The target was a DUF559 domain-containing protein from Piscirickettsia, and the sequence used may represent a single domain of it.

Target sequence: MPSRVSAGERAFKLHCRLEKITLPEQEYRFHKTRKWRFDFAWPDLKIAVEVEGGAYSQGRHTRGKGFEADCEKYNTATESGWRVFRYSTQQVSQYIAIRQLKRVLEKYHVDD

Starting nanobody (VHH): EVQLLESGGGLVQPGGSLRLSCAASGRTFSIYEMAWFRQAPGKERELVSEISTYGRTNYADSVKGRFTISRDNSKNTLYLQMNSLKPEDTAVYYCNAALVGSRGGGNYWGQGTLVTVSS

Residues are numbered sequentially along each chain, not by an antibody scheme. The site comprised a target helix bearing Lys13 and Arg17, the following loop from Lys20 to Gln26, and the neighbouring Trp42 to Leu45 segment and C-terminal tail. All structures and binding outcomes were computed, and none was measured experimentally.

In the starting model, binder Glu33 and Glu50 formed salt bridges with target Lys13 and Arg17, framework Phe37 and Trp109 rested on the same helix, and CDR3 ran along the loop. Each step was made on, and compared with, the best design so far, termed the reference.

## Step 1: V100Q and G106Y

The CDR3 substitutions V100Q and G106Y were predicted to be very harmful. Binder Val100 had lain against target Leu23 and Glu25, while Gly106 had no stable partner. The variant could not be placed reliably, so lost packing could not be distinguished from crowding by the tyrosine.

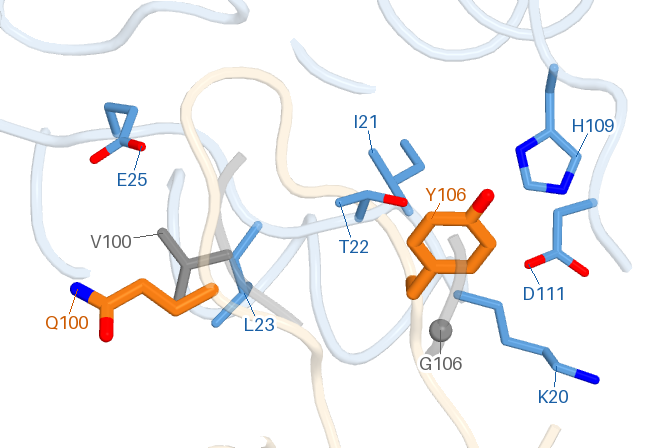
V100Q and G106Y overlaid on the reference pose near target Thr22, Leu23 and Glu25, with old side chains gray, new ones orange and target residues blue. Here and below, any dashes link polar atoms that lie close in one sampled model; some don't hold up in repeat predictions, and the text doesn't count them.

## Step 2: I31R, S52Y and G105N

Predicted binding was stronger with I31R, S52Y and G105N, and this variant became the reference. In CDR2, Tyr52 hydrogen bonded to target Lys13, which the shorter serine had not engaged. In CDR3, Asn105 bonded to target His109, while the backbone bond to target Thr22 passed from binder position 105 to Gly104. CDR1 position 31 remained without a stable contact. The new polar contacts plausibly outweighed some lost packing on the helix, although no substitution was tested alone.

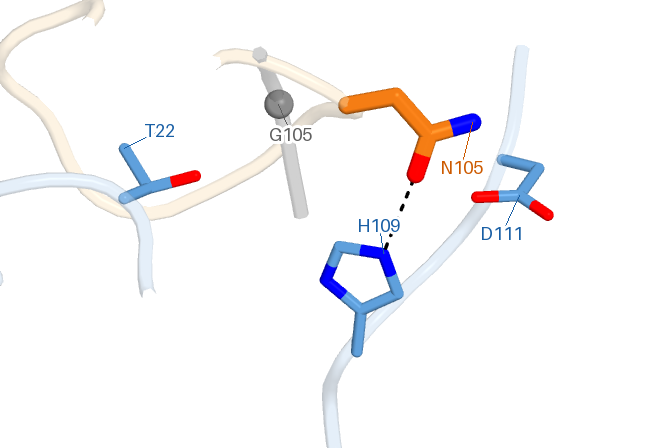
G105N with target Thr22, His109 and Asp111.

## Step 3: V100I and G104I

V100I and G104I, both in CDR3, were computed to be favorable and were carried forward. Binder Ile100 touched target Glu25 but no longer Leu23, and Ile104 kept the backbone bond to target Thr22 while adding side-chain contact with Asp112. Binder Arg27 also gained a salt bridge to Asp112, and Arg103 settled against target Leu45. The added nonpolar bulk may have seated CDR3 more firmly beside the tail.

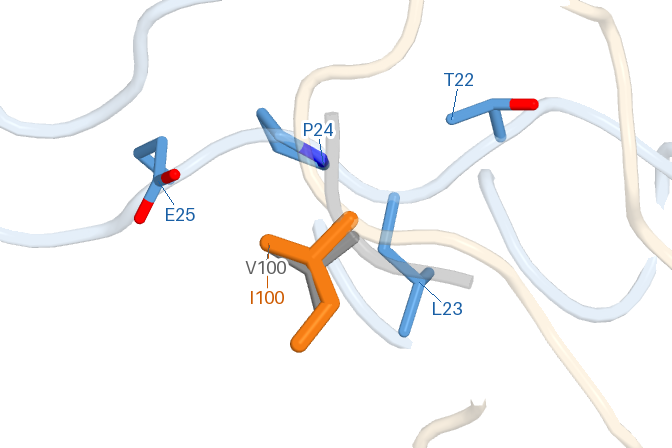
V100I beside target Thr22 to Glu25.

## Step 4: R27H and L99Y

With R27H and L99Y, predicted binding was weaker, and the reference stood. In CDR1, the shorter and largely neutral histidine scarcely reached target Asp112, the salt-bridge partner of Arg27. Binder Tyr99 preserved the main-chain bond to target Leu23, making the lost charge pair the more apparent explanation.

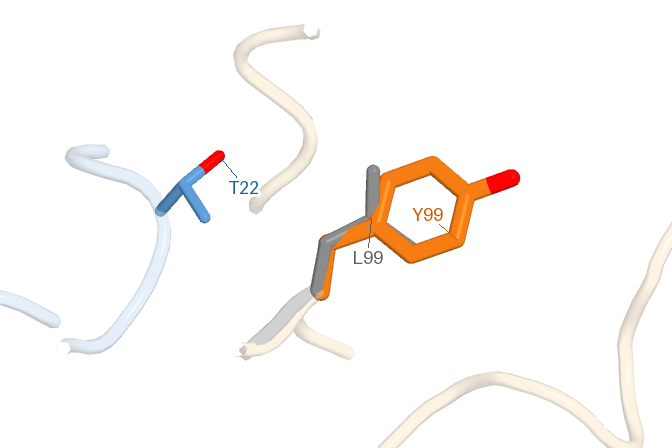
L99Y next to target Thr22.

## Step 5: I104T and N105E

The pair I104T and N105E was computed to be strongly unfavorable. Binder Asn105 had linked the target's loop and tail, bonding to Thr22 and the Val110 backbone, whereas glutamate only grazed Thr22. Binder Thr104 touched target His109 in place of Thr22 and Asp112. New CDR3 bonds to target Trp42 and Asp44 evidently did not compensate.

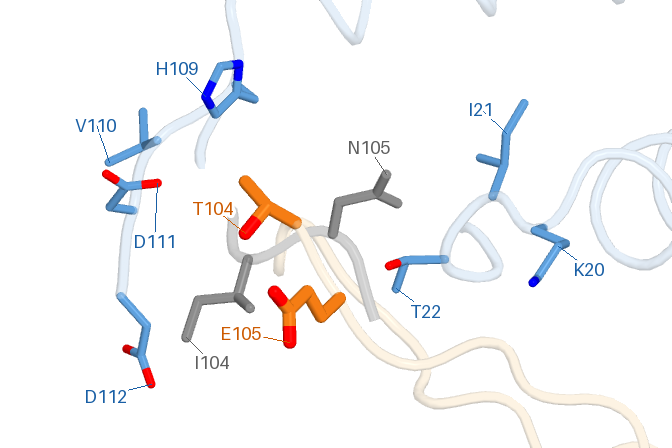
I104T and N105E among target Thr22, His109, Val110 and Asp112.

## Step 6: E50D and S102L

Predicted binding was much weaker after E50D and S102L, and no dependable pose emerged. Aspartate retains the charge of binder Glu50 in CDR2 but may be too short to reach target Lys13 and Arg17. Leucine also added bulk in CDR3, where Ser102 had made a backbone bond to target His109.

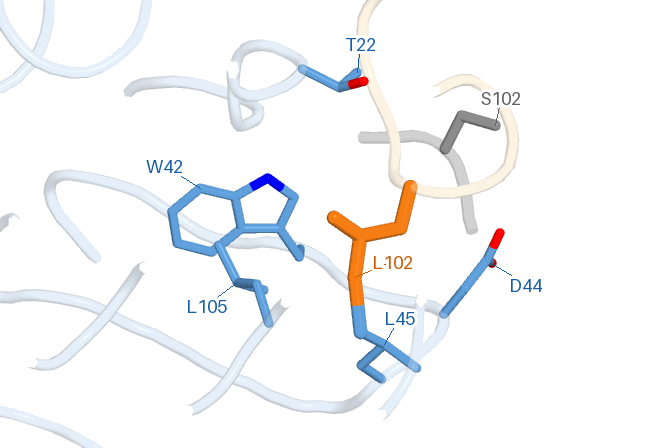
S102L near target Trp42, Asp44 and Leu45.

## Step 7: R27H and N107E

Combining R27H with N107E was predicted to be very harmful. The binder had no well-defined placement. Its Asn107 had bonded to the backbone of target Cys16, Arg17 and Ile21, and glutamate cannot donate hydrogen bonds as that amide can. Since R27H had accompanied a smaller loss in step 4, N107E probably contributed.

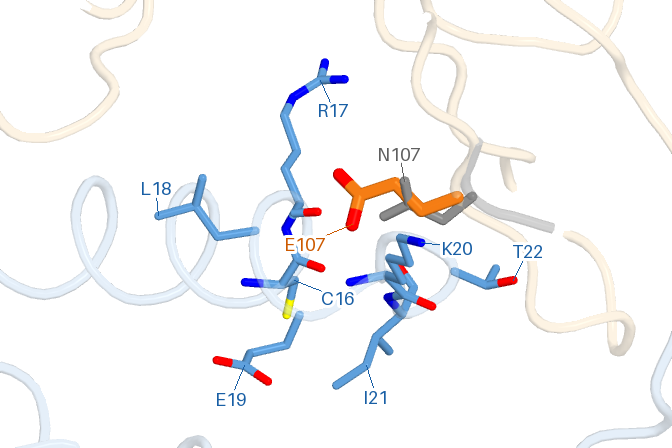
N107E overlaid on the reference pose beside target Cys16, Arg17 and Ile21.

## Step 8: R103L and Y108W

R103L and Y108W in CDR3 were computed to be highly unfavorable. Leucine retained the nonpolar contacts of binder Arg103 with target Leu45 and Val110, but not its bonds to the Asp44 and Val110 backbone. Tryptophan, lacking the hydroxyl of binder Tyr108, lost the bond to target Asp112. Packing alone appeared insufficient in this region.

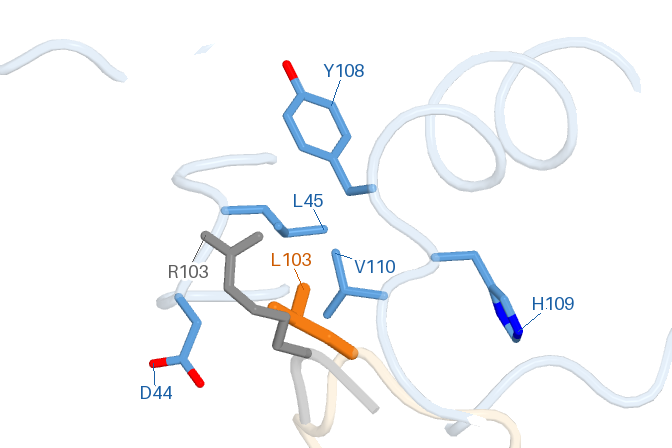
R103L with target Asp44, Leu45 and Val110.

## Step 9: L99W and S102A

L99W with S102A gave weaker predicted binding. Binder Trp99 added contact with target Thr22, and Ala102 lay against target Leu45 and Val110 instead of bonding to His109. That lost bond, together with loss of the salt bridge between binder Arg27 and target Asp112, may have outweighed the extra packing.

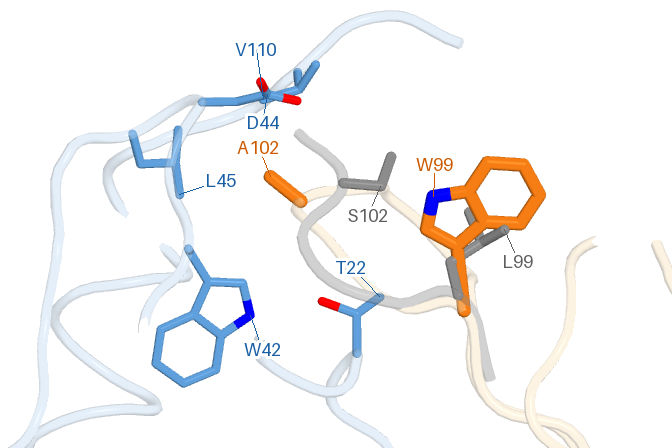
L99W and S102A with target Thr22, Leu45 and Val110.

## Step 10: R103K and I104N

Introducing R103K and I104N was predicted to be very harmful. Although still positive, binder Lys103 made only marginal contact with target Asp44 and left Leu45 and Val110. Binder Asn104 kept the backbone bond to target Thr22 but lost the packing against Asp112. Charge alone therefore seemed not to replace the reach and hydrogen bonding of arginine.

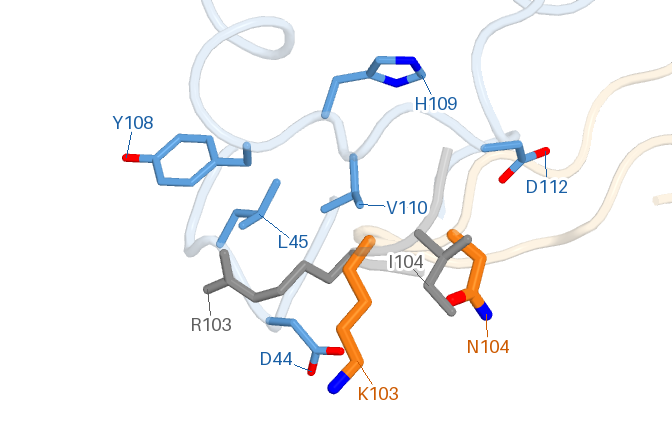
R103K and I104N near target Asp44, Leu45, Val110 and Asp112.

## Step 11: N96Q, I100H and G101L

Together, N96Q, I100H and G101L made predicted binding far weaker. In the reference, these CDR3 positions had respectively bonded to target Arg17, touched Glu25 and paired with the Leu23 backbone. Larger side chains might have disturbed that close fit, but the variant gave no reliable pose in which to check this.

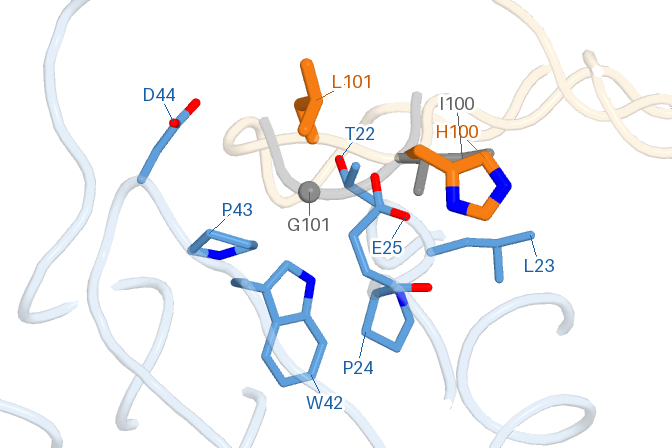
I100H and G101L near target Leu23, Glu25 and Trp42.

## Step 12: Y52F, A98R and R103Y

The combination of Y52F, A98R and R103Y was computed to be strongly unfavorable, and its binding mode was unresolved. Phenylalanine lacked the hydroxyl for bonding to target Lys13, arginine replaced a small side chain lying against target Leu23, and tyrosine removed the guanidinium that had reached the target Asp44 backbone. Any of these could have been responsible.

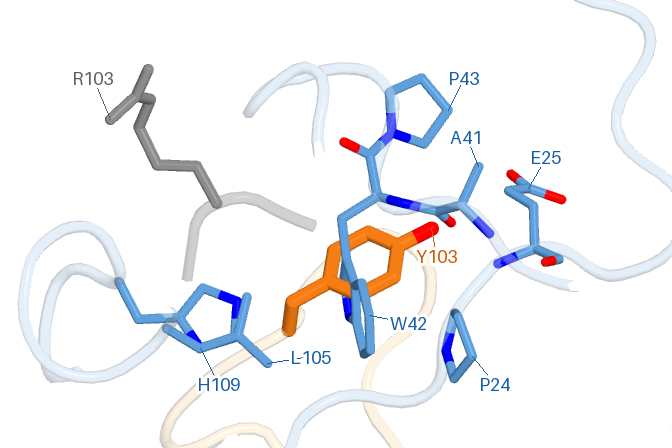
R103Y overlaid on the reference pose near target Pro24, Trp42 and Pro43.

## Step 13: E33S and L99Y

E33S and L99Y were predicted to be very harmful, leaving no credible pose. Serine could not reproduce the salt bridges from binder Glu33 in CDR1 to target Lys13 and Arg17. Because L99Y had been compatible with a defined complex in step 4, the missing acid was the likelier cause.

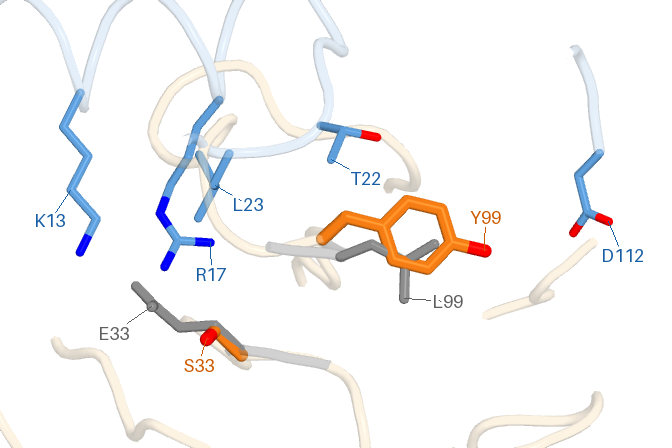
E33S and L99Y overlaid on the reference pose with target Lys13, Arg17 and Thr22.

## Step 14: E33D and G101D

Much weaker predicted binding followed E33D and G101D. Binder Asp101 maintained the main-chain bond to target Leu23, but Asp33 lost the glutamate's contacts with target Lys13, Arg17 and Leu23. This suggested that length mattered as well as charge at position 33, although CDR3 also lost contacts with target Ile21 and Thr22.

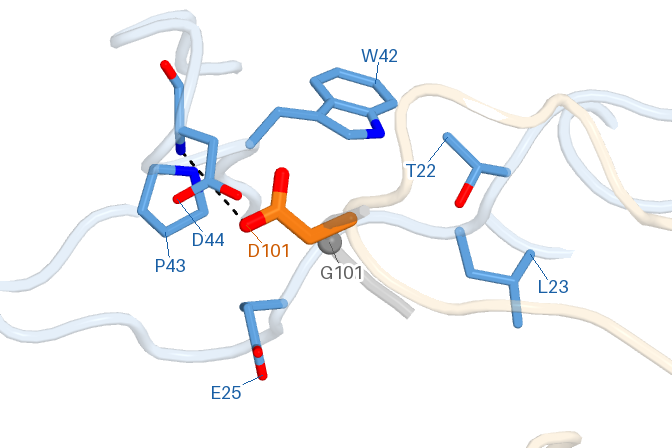
G101D near target Leu23, Glu25 and Asp44.

## Step 15: L99E, G106R and N107S

In CDR3, L99E, G106R and N107S were computed to be highly unfavorable. Binder Leu99 and Gly106 had made backbone bonds to target Leu23 and Thr22, and Asn107 had engaged the end of the helix. Serine may have been too short and arginine too bulky, but the variant's placement was too uncertain to tell.

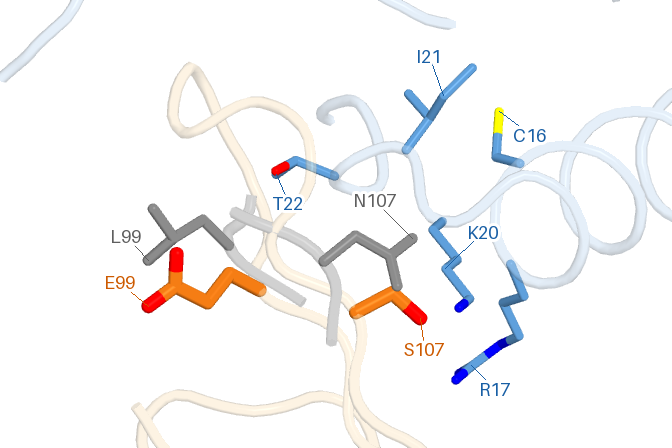
L99E and N107S with target Cys16, Arg17, Ile21 and Thr22.

## Step 16: E33R and Y108S

Predicted binding was far weaker with E33R and Y108S, and no convincing complex was obtained. Arginine would face target Lys13 and Arg17 with a like charge, probably turning attraction into repulsion. Serine also removed the binder tyrosine that had bonded to target Asp112.

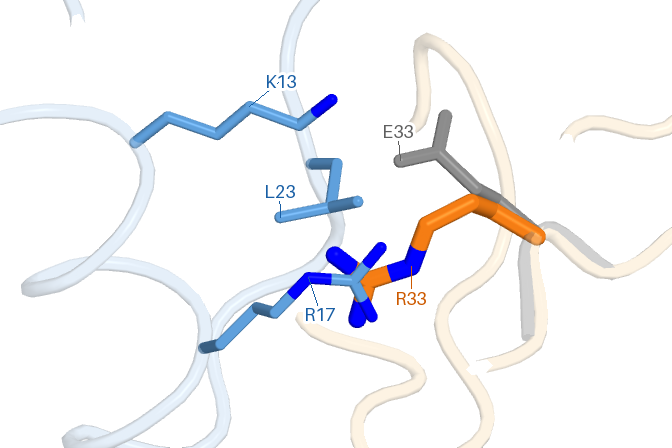
E33R overlaid on the reference pose beside target Lys13, Arg17 and Leu23.

## Step 17: Y54K and N58D

The CDR2 substitutions Y54K and N58D were predicted to be helpful and entered the reference. Neither position held a stable contact with the target before or after. The only new contact, between binder Leu99 and target Thr22, lay elsewhere and did not clearly explain the gain.

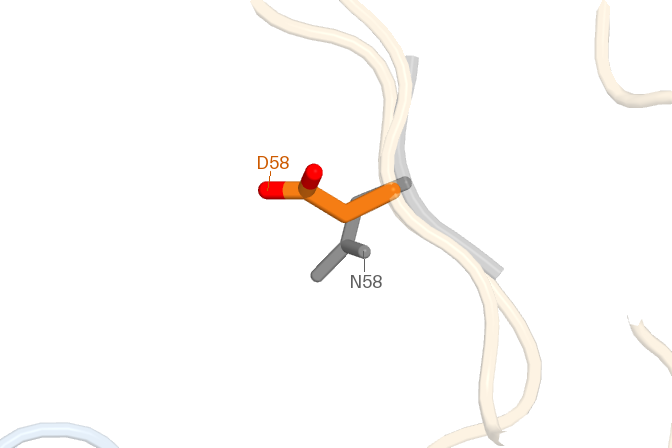
N58D, with no target residue close enough to be drawn.

## Step 18: E33V, E50K and N96D

E33V, E50K and N96D were together predicted to be very harmful, and the binder could not be positioned with confidence. Both glutamates facing target Lys13 and Arg17 were removed, one by charge reversal. Aspartate at binder position 96, where asparagine had bonded to Arg17, apparently could not take their place.

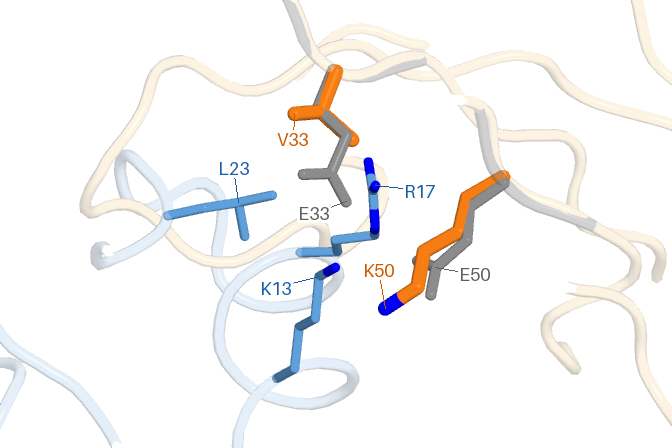
E33V and E50K overlaid on the reference pose with target Lys13, Arg17 and Leu23.

## The final design and the preferences of the target

The best design was that of step 17, carrying I31R, S52Y, Y54K, N58D, V100I, G104I and G105N. Its predicted binding was much stronger than that of the starting nanobody, and its interface was modelled with moderate confidence.

Final sequence: EVQLLESGGGLVQPGGSLRLSCAASGRTFSRYEMAWFRQAPGKERELVSEIYTKGRTDYADSVKGRFTISRDNSKNTLYLQMNSLKPEDTAVYYCNAALIGSRINGNYWGQGTLVTVSS

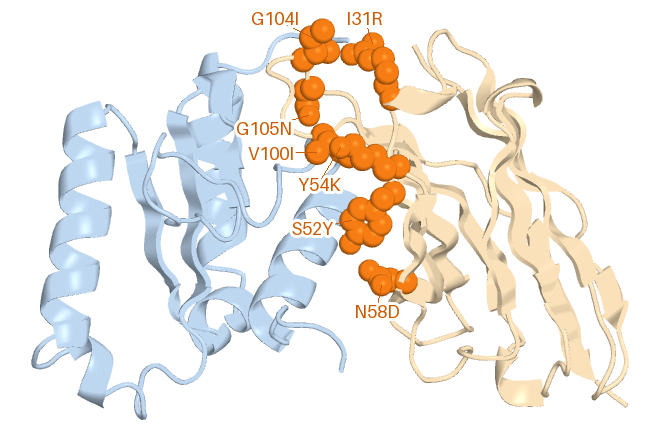
The final complex, with the target pale blue, the binder pale orange and side chains that differ from the start as orange spheres.

Because substitutions were always made in groups, preferences at single positions remain inferences. Opposite target Lys13 and Arg17, the predictions favored glutamates at binder positions 33 and 50, supported by hydrogen bonds from Tyr52 and Asn96. Every variant that shortened, neutralized or reversed either acid fared much worse. Binder Phe37 and Trp109 supplied aromatic packing on this helix but were never varied.

Along the target's loop and tail, the predictions favored a CDR3 that bonded extensively through its backbone, with small residues at 98, 101, 102 and 106 and isoleucines at 100 and 104. They also favored side-chain hydrogen-bond donors at binder Arg103, Asn105, Asn107 and Tyr108. The changes to avoid, on this computed evidence, were acids in place of those asparagines, bulk at the small positions, aromatic replacements for binder Leu99, and even charge-conserving exchanges at binder Glu33, Glu50 or Arg103.